A surface made mostly of loops, rich in proline and small residues, offers few large side chains to hold. A binder has to pair with exposed backbone groups, cover scattered nonpolar patches and accommodate a few charges. This was the problem posed by a cupin domain-containing protein from Methylocella sp., and the binder was a 124-residue nanobody. All structures and binding outcomes here were computed predictions, not measurements.

Target sequence: MIRAAAFVTLCALCTSPALAVEMVRLPDGAAAKYAPAPASLPKGTLLATIQGDPSKPGPFALRIKFPPHTVVAPHTHSADETLTIFSGVLRHEMGEKLDMAAGEKVGAGGFVYLPANMPHSVWTEDEPVELQVTGTGPFGLNYVNPADDPSKTH

Starting nanobody: QVQLQESGGGLVQPGGSLRLSCAASGRTSNNYRMGWFRQAPGKGREFVASISSDGDDTDYTDSVKGRFTISRDNAKNTMYLQMNNLKPEDTATYYCARGGLGHPLKTPEDADHWGQGTQVTVSS

Modelled complex:
């Protein structure tokens, strides 16, 4: 009796162009690994990279925790931004000026899409906010007024 | 507050090697792209190399490819630049930089923090 093990050599050249994209799974959001955010975000902000790297071309997903009483002054991003609120109420205002008496309230499940280079500001009131940002990088953050950049003050 | 401190510069003959280090202290995080820029006398700061937060994506200016290697050790909050086969045109003050959120760190405006600089002089 001859048992022929047929090795089917699958020609795995069903390669799309190399996108450097791999499956990412986070079945339990509590397992997200938060660390202090880059200094261009206000002190006390925490950031978790869920997918990709916002400094590189390609898709990314970030989660951000803002403390209460946090203001991200008017700024733009070099790429489109999609944000989804997980908890708390984020204040959001379009434009180059911050008017904290104005601005809309975006609560849990809320969604905002901003095209690249469109200025806006966000802030928190008495509650912390957790949200997710997705987009296609690079996702450079630029303040409308450079003096508002937390990395350049103190 | 984050502070960046370079070390490892010096005087070396053409063809020689140096290893630069950049130690981060204060409110440190591994969420940053980091990199090296250099400034020759009479010139602006120019991009040399950068490395992603997890260390798996690197970028180099053309004139240093194959000679310089950037790396990082996130447990030590330290970034390195191994410089081999040094040439007189590599003479400059070398600056460690940390990128702002989402910036590829290709221009000085992309950085949110700078070190003080370390001198590299390549002279026979």

Numbering runs sequentially along each chain, without an antibody scheme. In the starting model, CDR1 lay along target P36 to A39, CDR2 faced target K56, and CDR3 reached target L41 and P138 to N142. Each candidate was built on and compared with the baseline, the best design so far.

## Candidate 1: Y32H, G102S

Y32H with G102S was predicted to weaken binding greatly. Binder Y32 had rested against target P38 and hydrogen-bonded to the A39 backbone, while binder G102 had paired backbone to backbone with target F139 and G140. The variant could not be placed reliably. Serine may have crowded that close pairing, but its effect could not be separated from the histidine's.

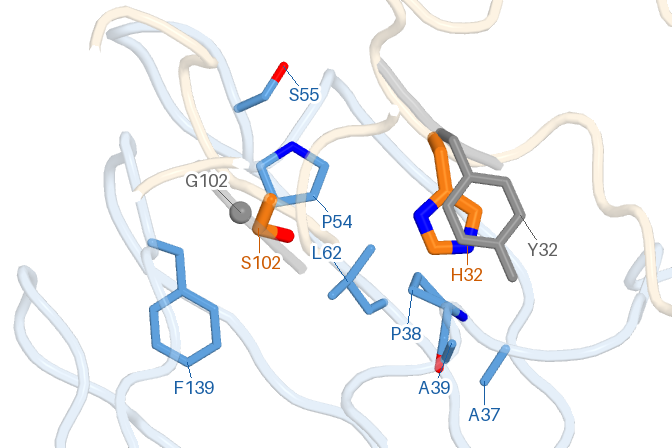
G102S and Y32H overlaid on the earlier pose, with old side chains gray, new ones orange, and target residues including P38, A39 and F139 blue. These views use one predicted model apiece and draw its polar contacts as dashes; the discussion ignores those that don't recur across predictions.

## Candidate 2: G100D, L101S

In the model, G100D with L101S strongly disfavored complex formation. Binder G100 had only grazed target S40, but binder L101 had nestled among target P38, L41 and L141. No dependable pose emerged. Serine would leave that nonpolar cluster poorly covered, and aspartate would add a charge that is costly to shield from water.

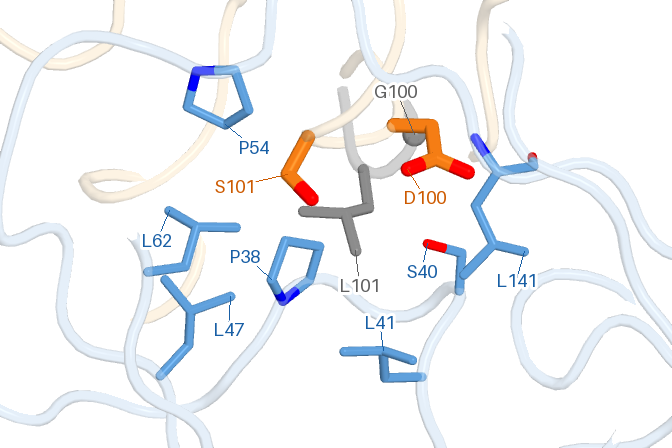
L101S and G100D overlaid on the earlier pose, near target P38, S40, L41 and L141.

## Candidate 3: N31K, Y32R, S53K

The N31K, Y32R, S53K form was expected to grip the target far less tightly. Binder N31 and Y32 had hydrogen-bonded to the target backbone at P36 and A39, and binder S53 had brushed target D53. Three long, positive side chains may have been too much for this close approach, although no trustworthy complex was available to show it.

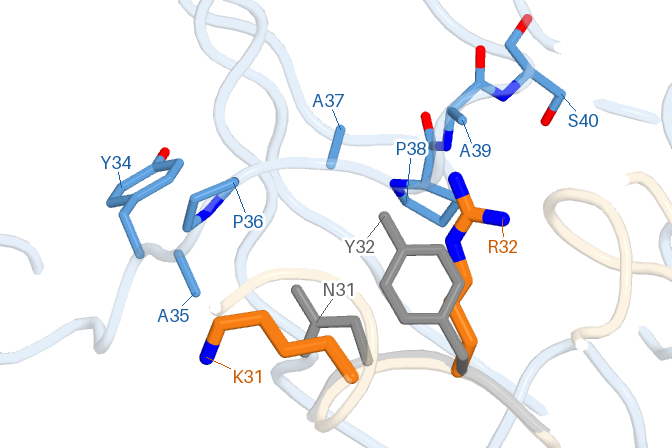
Y32R and N31K overlaid on the earlier pose, along target Y34 to S40.

## Candidate 4: R33E, S52T

The R33E, S52T variant was a much worse predicted binder than the baseline. Binder R33 had leaned on target S55, with binder S52 just reaching target D53. The new arrangement was uncertain. Glutamate may have been repelled by that aspartate, though the added branch of threonine could also have mattered.

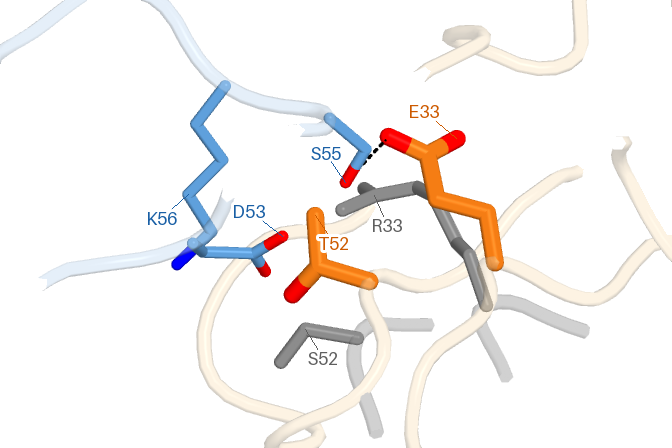
R33E and S52T beside target D53, S55 and K56.

## Candidate 5: L101Y, G102D

L101Y with G102D sharply weakened computed binding. The original pair had combined nonpolar packing with main-chain hydrogen bonds to target S40 and F139 to L141, and the variant found no convincing position. A bulky ring followed by a charged side chain plausibly could not fit where leucine and glycine had.

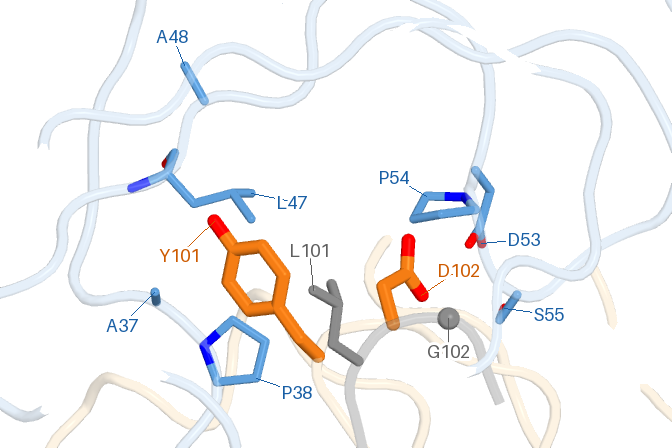
L101Y and G102D overlaid on the earlier pose, near target P38, L47, D53 and P54.

## Candidate 6: Y32F, H103G, P104S

Y32F, H103G and P104S together were predicted to disfavor complex formation heavily. Binder H103 had lain against target G140 and hydrogen-bonded to the L141 backbone and N142, while binder P104 had touched target P138. The complex was not reliably defined. Losing the tyrosine hydroxyl, the histidine ring or the stiffness of proline could each have contributed. The starting design remained the baseline.

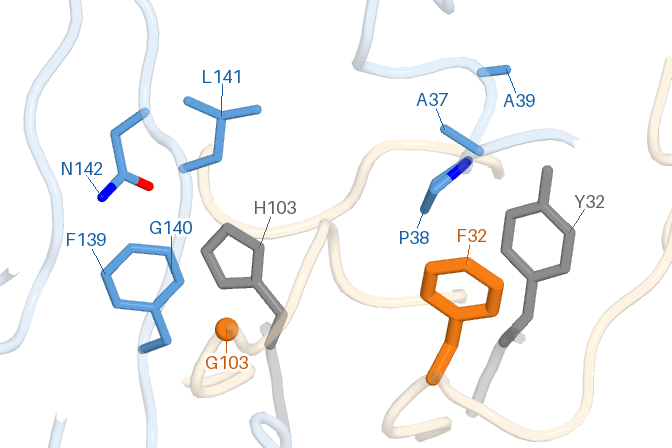
H103G and Y32F with target A37 to A39 and F139 to N142.

## Candidate 7: N31V, D110E

The N31V, D110E form gripped the target more tightly in the model. Binder position 31 traded a hydrogen bond to the target P36 backbone for packing against P38, whose nonpolar ring suits valine. Binder position 110 made no lasting contact before or after. Valine was therefore the likelier cause, though it was not tested alone. Both substitutions entered the baseline.

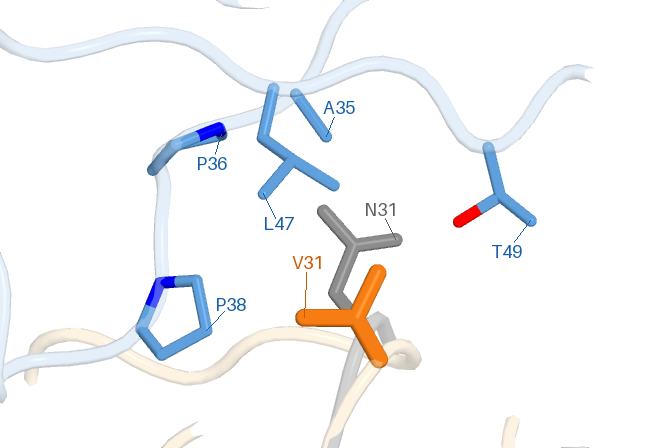
N31V among target P36, P38, L47 and T49.

## Candidate 8: S29T, H103W

Against this target, the S29T, H103W variant was predicted to be a far worse binder than the baseline. Binder S29 had only skimmed target P36, whereas binder H103 had covered target G140 and hydrogen-bonded to the L141 backbone. No credible pose remained. Tryptophan may have been too large to reproduce the geometry of histidine, but threonine could not be excluded as a cause.

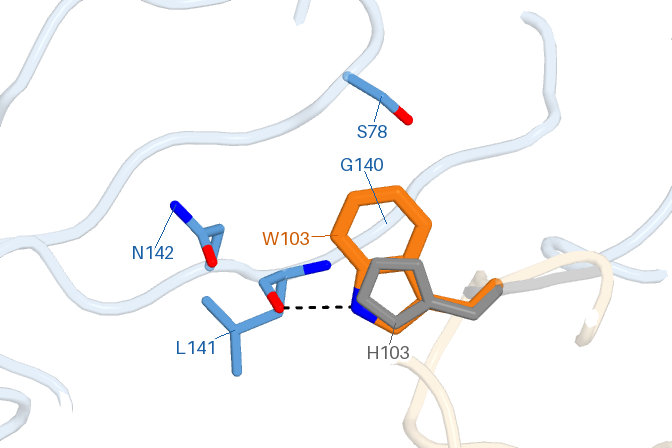
H103W near target S78, G140, L141 and N142.

## Candidate 9: T28I, S53A, R98D

As modelled, T28I, S53A and R98D together favored complex formation, and all were carried forward. Binder I28 gained a faint touch on target P36, while binder positions 53 and 98 lost marginal contacts with target D53 and A39. These local changes explained little.

Elsewhere, binder N30 and D112 gained hydrogen bonds to the target backbone at L47 and S40, respectively, although D112 also came near the like charge of target D149. The loops may have settled into a better fit.

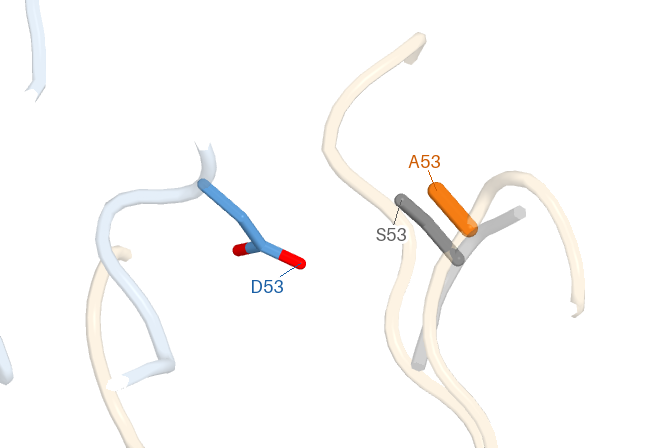
S53A beside target D53.

## Candidate 10: R33G, D56K

R33G with D56K was computed to weaken binding severely. Binder R33 had hydrogen-bonded to target S55 and binder D56 had lightly touched target K56, but neither replacement held a contact. The bond from binder N30 to target L47 also disappeared.

Binder Y32 gained a hydrogen bond to the target A37 backbone, and binder D57 a salt bridge to target K56, evidently without compensating. Removing the arginine and placing lysine near another lysine were both plausible costs.

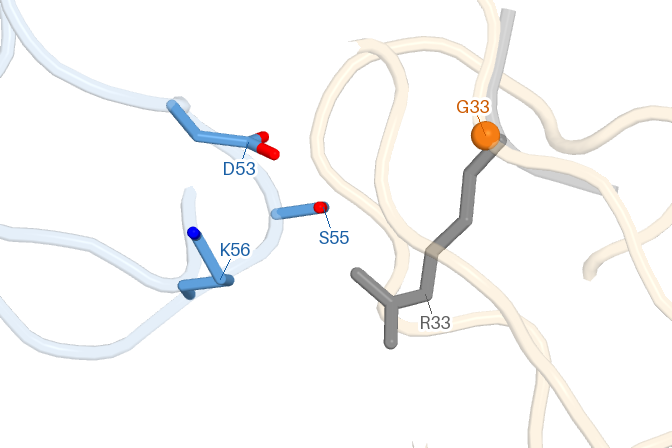
R33G near target D53, S55 and K56.

## Candidate 11: Y32M, D57Y

The Y32M, D57Y form was predicted to hold the target more tightly and became the baseline. Binder D57 had rested on target K56 alone, whereas Y57 covered both K56 and target P57. An aromatic face suits the hydrocarbon portions of lysine and proline.

Binder position 32 had no persistent contact by this stage, as either tyrosine or methionine. Binder R27 left target P36 to lie against A39 and hydrogen-bond to the L41 and P42 backbones. Either substitution could have contributed.

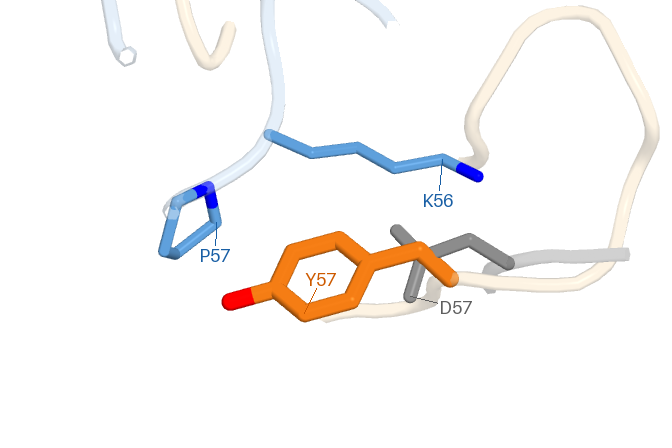
D57Y with target K56 and P57.

## Candidate 12: S29G, L101P, A111G

S29G, L101P and A111G together were expected to disfavor complex formation strongly. Binder S29 had contacted target P38, the binder A111 backbone had bonded to target K152, and binder L101 had kept its nonpolar cluster and its backbone pairing with target L141. The variant's placement was unresolved. Proline lacks both an amide hydrogen and the reach of leucine, making it a reasonable suspect, while the glycines may have loosened the loops.

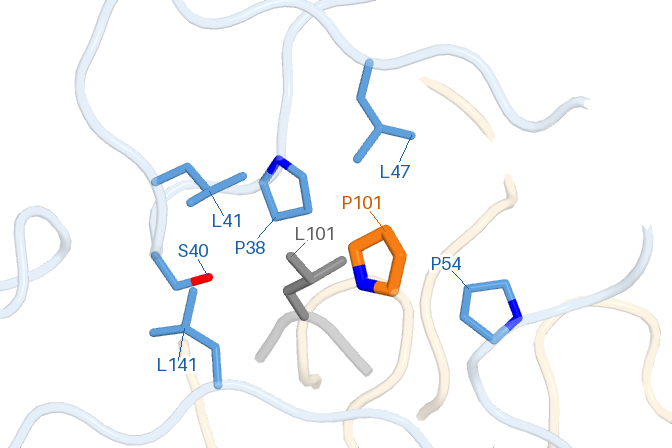
L101P among target P38, S40, L41 and L141.

## Candidate 13: R27V, H113Y

The R27V, H113Y variant was a worse predicted binder than the baseline. Binder R27 had hydrogen-bonded to the target backbone at A37, P38, L41 and P42, while valine, with no side-chain donor, merely lay against P36. Binder Y113 packed against target A39, which histidine had only brushed.

Binder N30 gained contact with target A35, binder R33 exchanged packing for a hydrogen bond at target S55, and binder V31 lost target P54. The missing arginine bonds probably outweighed the gains.

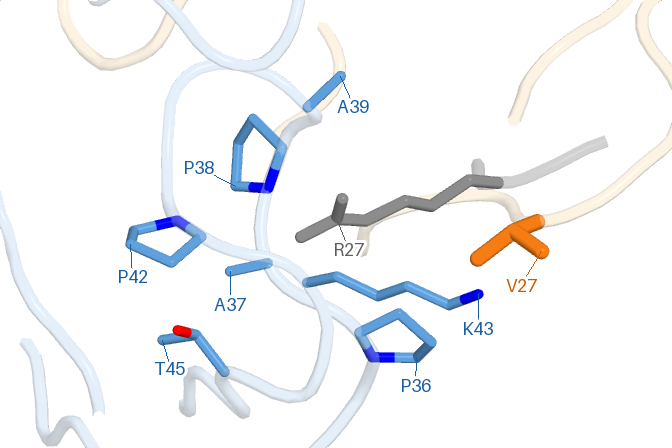
R27V along target P36 to A39, P42 and K43.

## Candidate 14: G102M, D112N

G102M with D112N greatly weakened predicted binding. Binder G102 had paired with the target F139 and G140 backbones, and binder D112 had hydrogen-bonded to target S40, S151 and K152. No reliable complex resulted. Asparagine should have eased repulsion from target D149, so crowding by methionine seemed the likelier problem, though neither substitution was isolated.

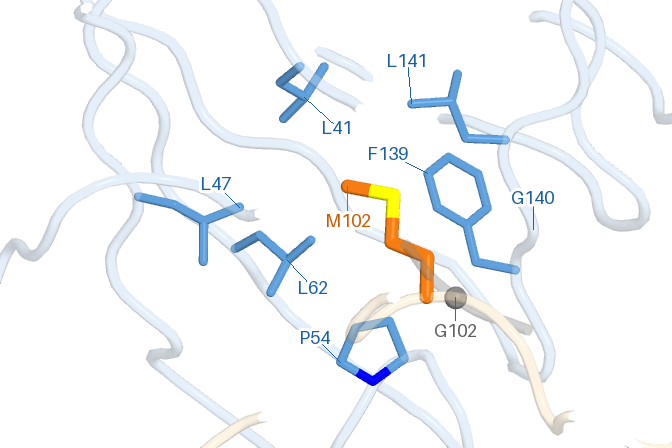
G102M near target L41, L62, F139 and G140.

## Candidate 15: Y57D, H103G

The Y57D, H103G form gripped the target far less tightly in the model. Binder D57 kept target K56 but lost P57. Binder G103 only grazed target S55 and G140, without the histidine's hydrogen bonds to L141 and N142. Binder R27 also lost its bond to the target P38 backbone. Thinner contact in several places probably accounted for the drop, and the baseline stood.

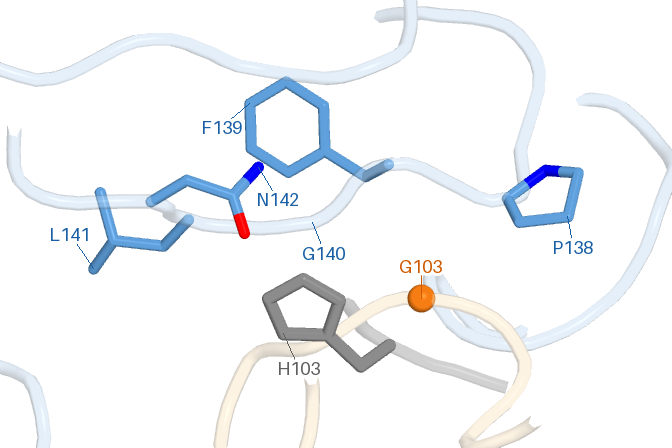
H103G beside target P138 to N142.

## The resulting design

Candidate 11 was the best overall, carrying T28I, N31V, Y32M, S53A, D57Y, R98D and D110E. It was predicted to bind far better than the start, with a confidently modelled interface.

Final sequence: QVQLQESGGGLVQPGGSLRLSCAASGRISNVMRMGWFRQAPGKGREFVASISADGDYTDYTDSVKGRFTISRDNAKNTMYLQMNNLKPEDTATYYCADGGLGHPLKTPEEADHWGQGTQVTVSS

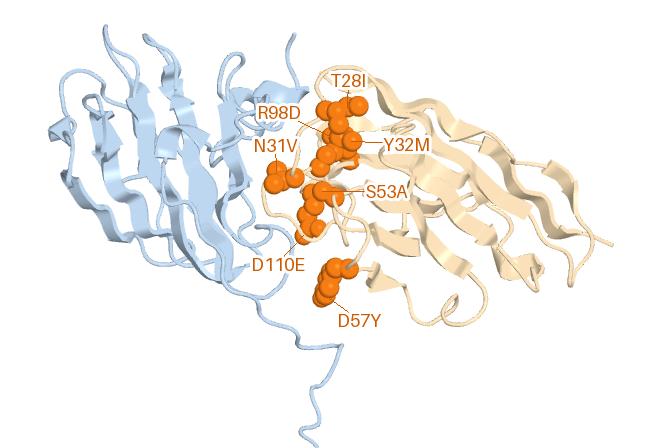
The whole final complex, with the target pale blue, the binder pale orange and side chains that differ from the start as orange spheres.

## What the predictions favored

The predictions favored a CDR3 lying close along target P138 to N142. On the binder, this meant leucine at 101 for the nonpolar cluster, glycine at 102 for backbone pairing, histidine at 103 for hydrogen bonds and proline at 104 for packing. Binder D112 added polar contacts despite a nearby like charge.

In the other loops, they favored arginine at binder position 27 to bond with the target backbone, a small nonpolar residue at 31 against target P38, and an aromatic ring at 57 over target K56 and P57. Binder R33 met target S55, and the acidic binder residues D54 and D56 formed salt bridges with target K56.

The changes to avoid were replacing binder residues 101 to 103, removing the arginines at 27 or 33, and adding positive charge at 31, 32, 53 or 56. Every candidate combined substitutions, so each of these preferences remained an inference.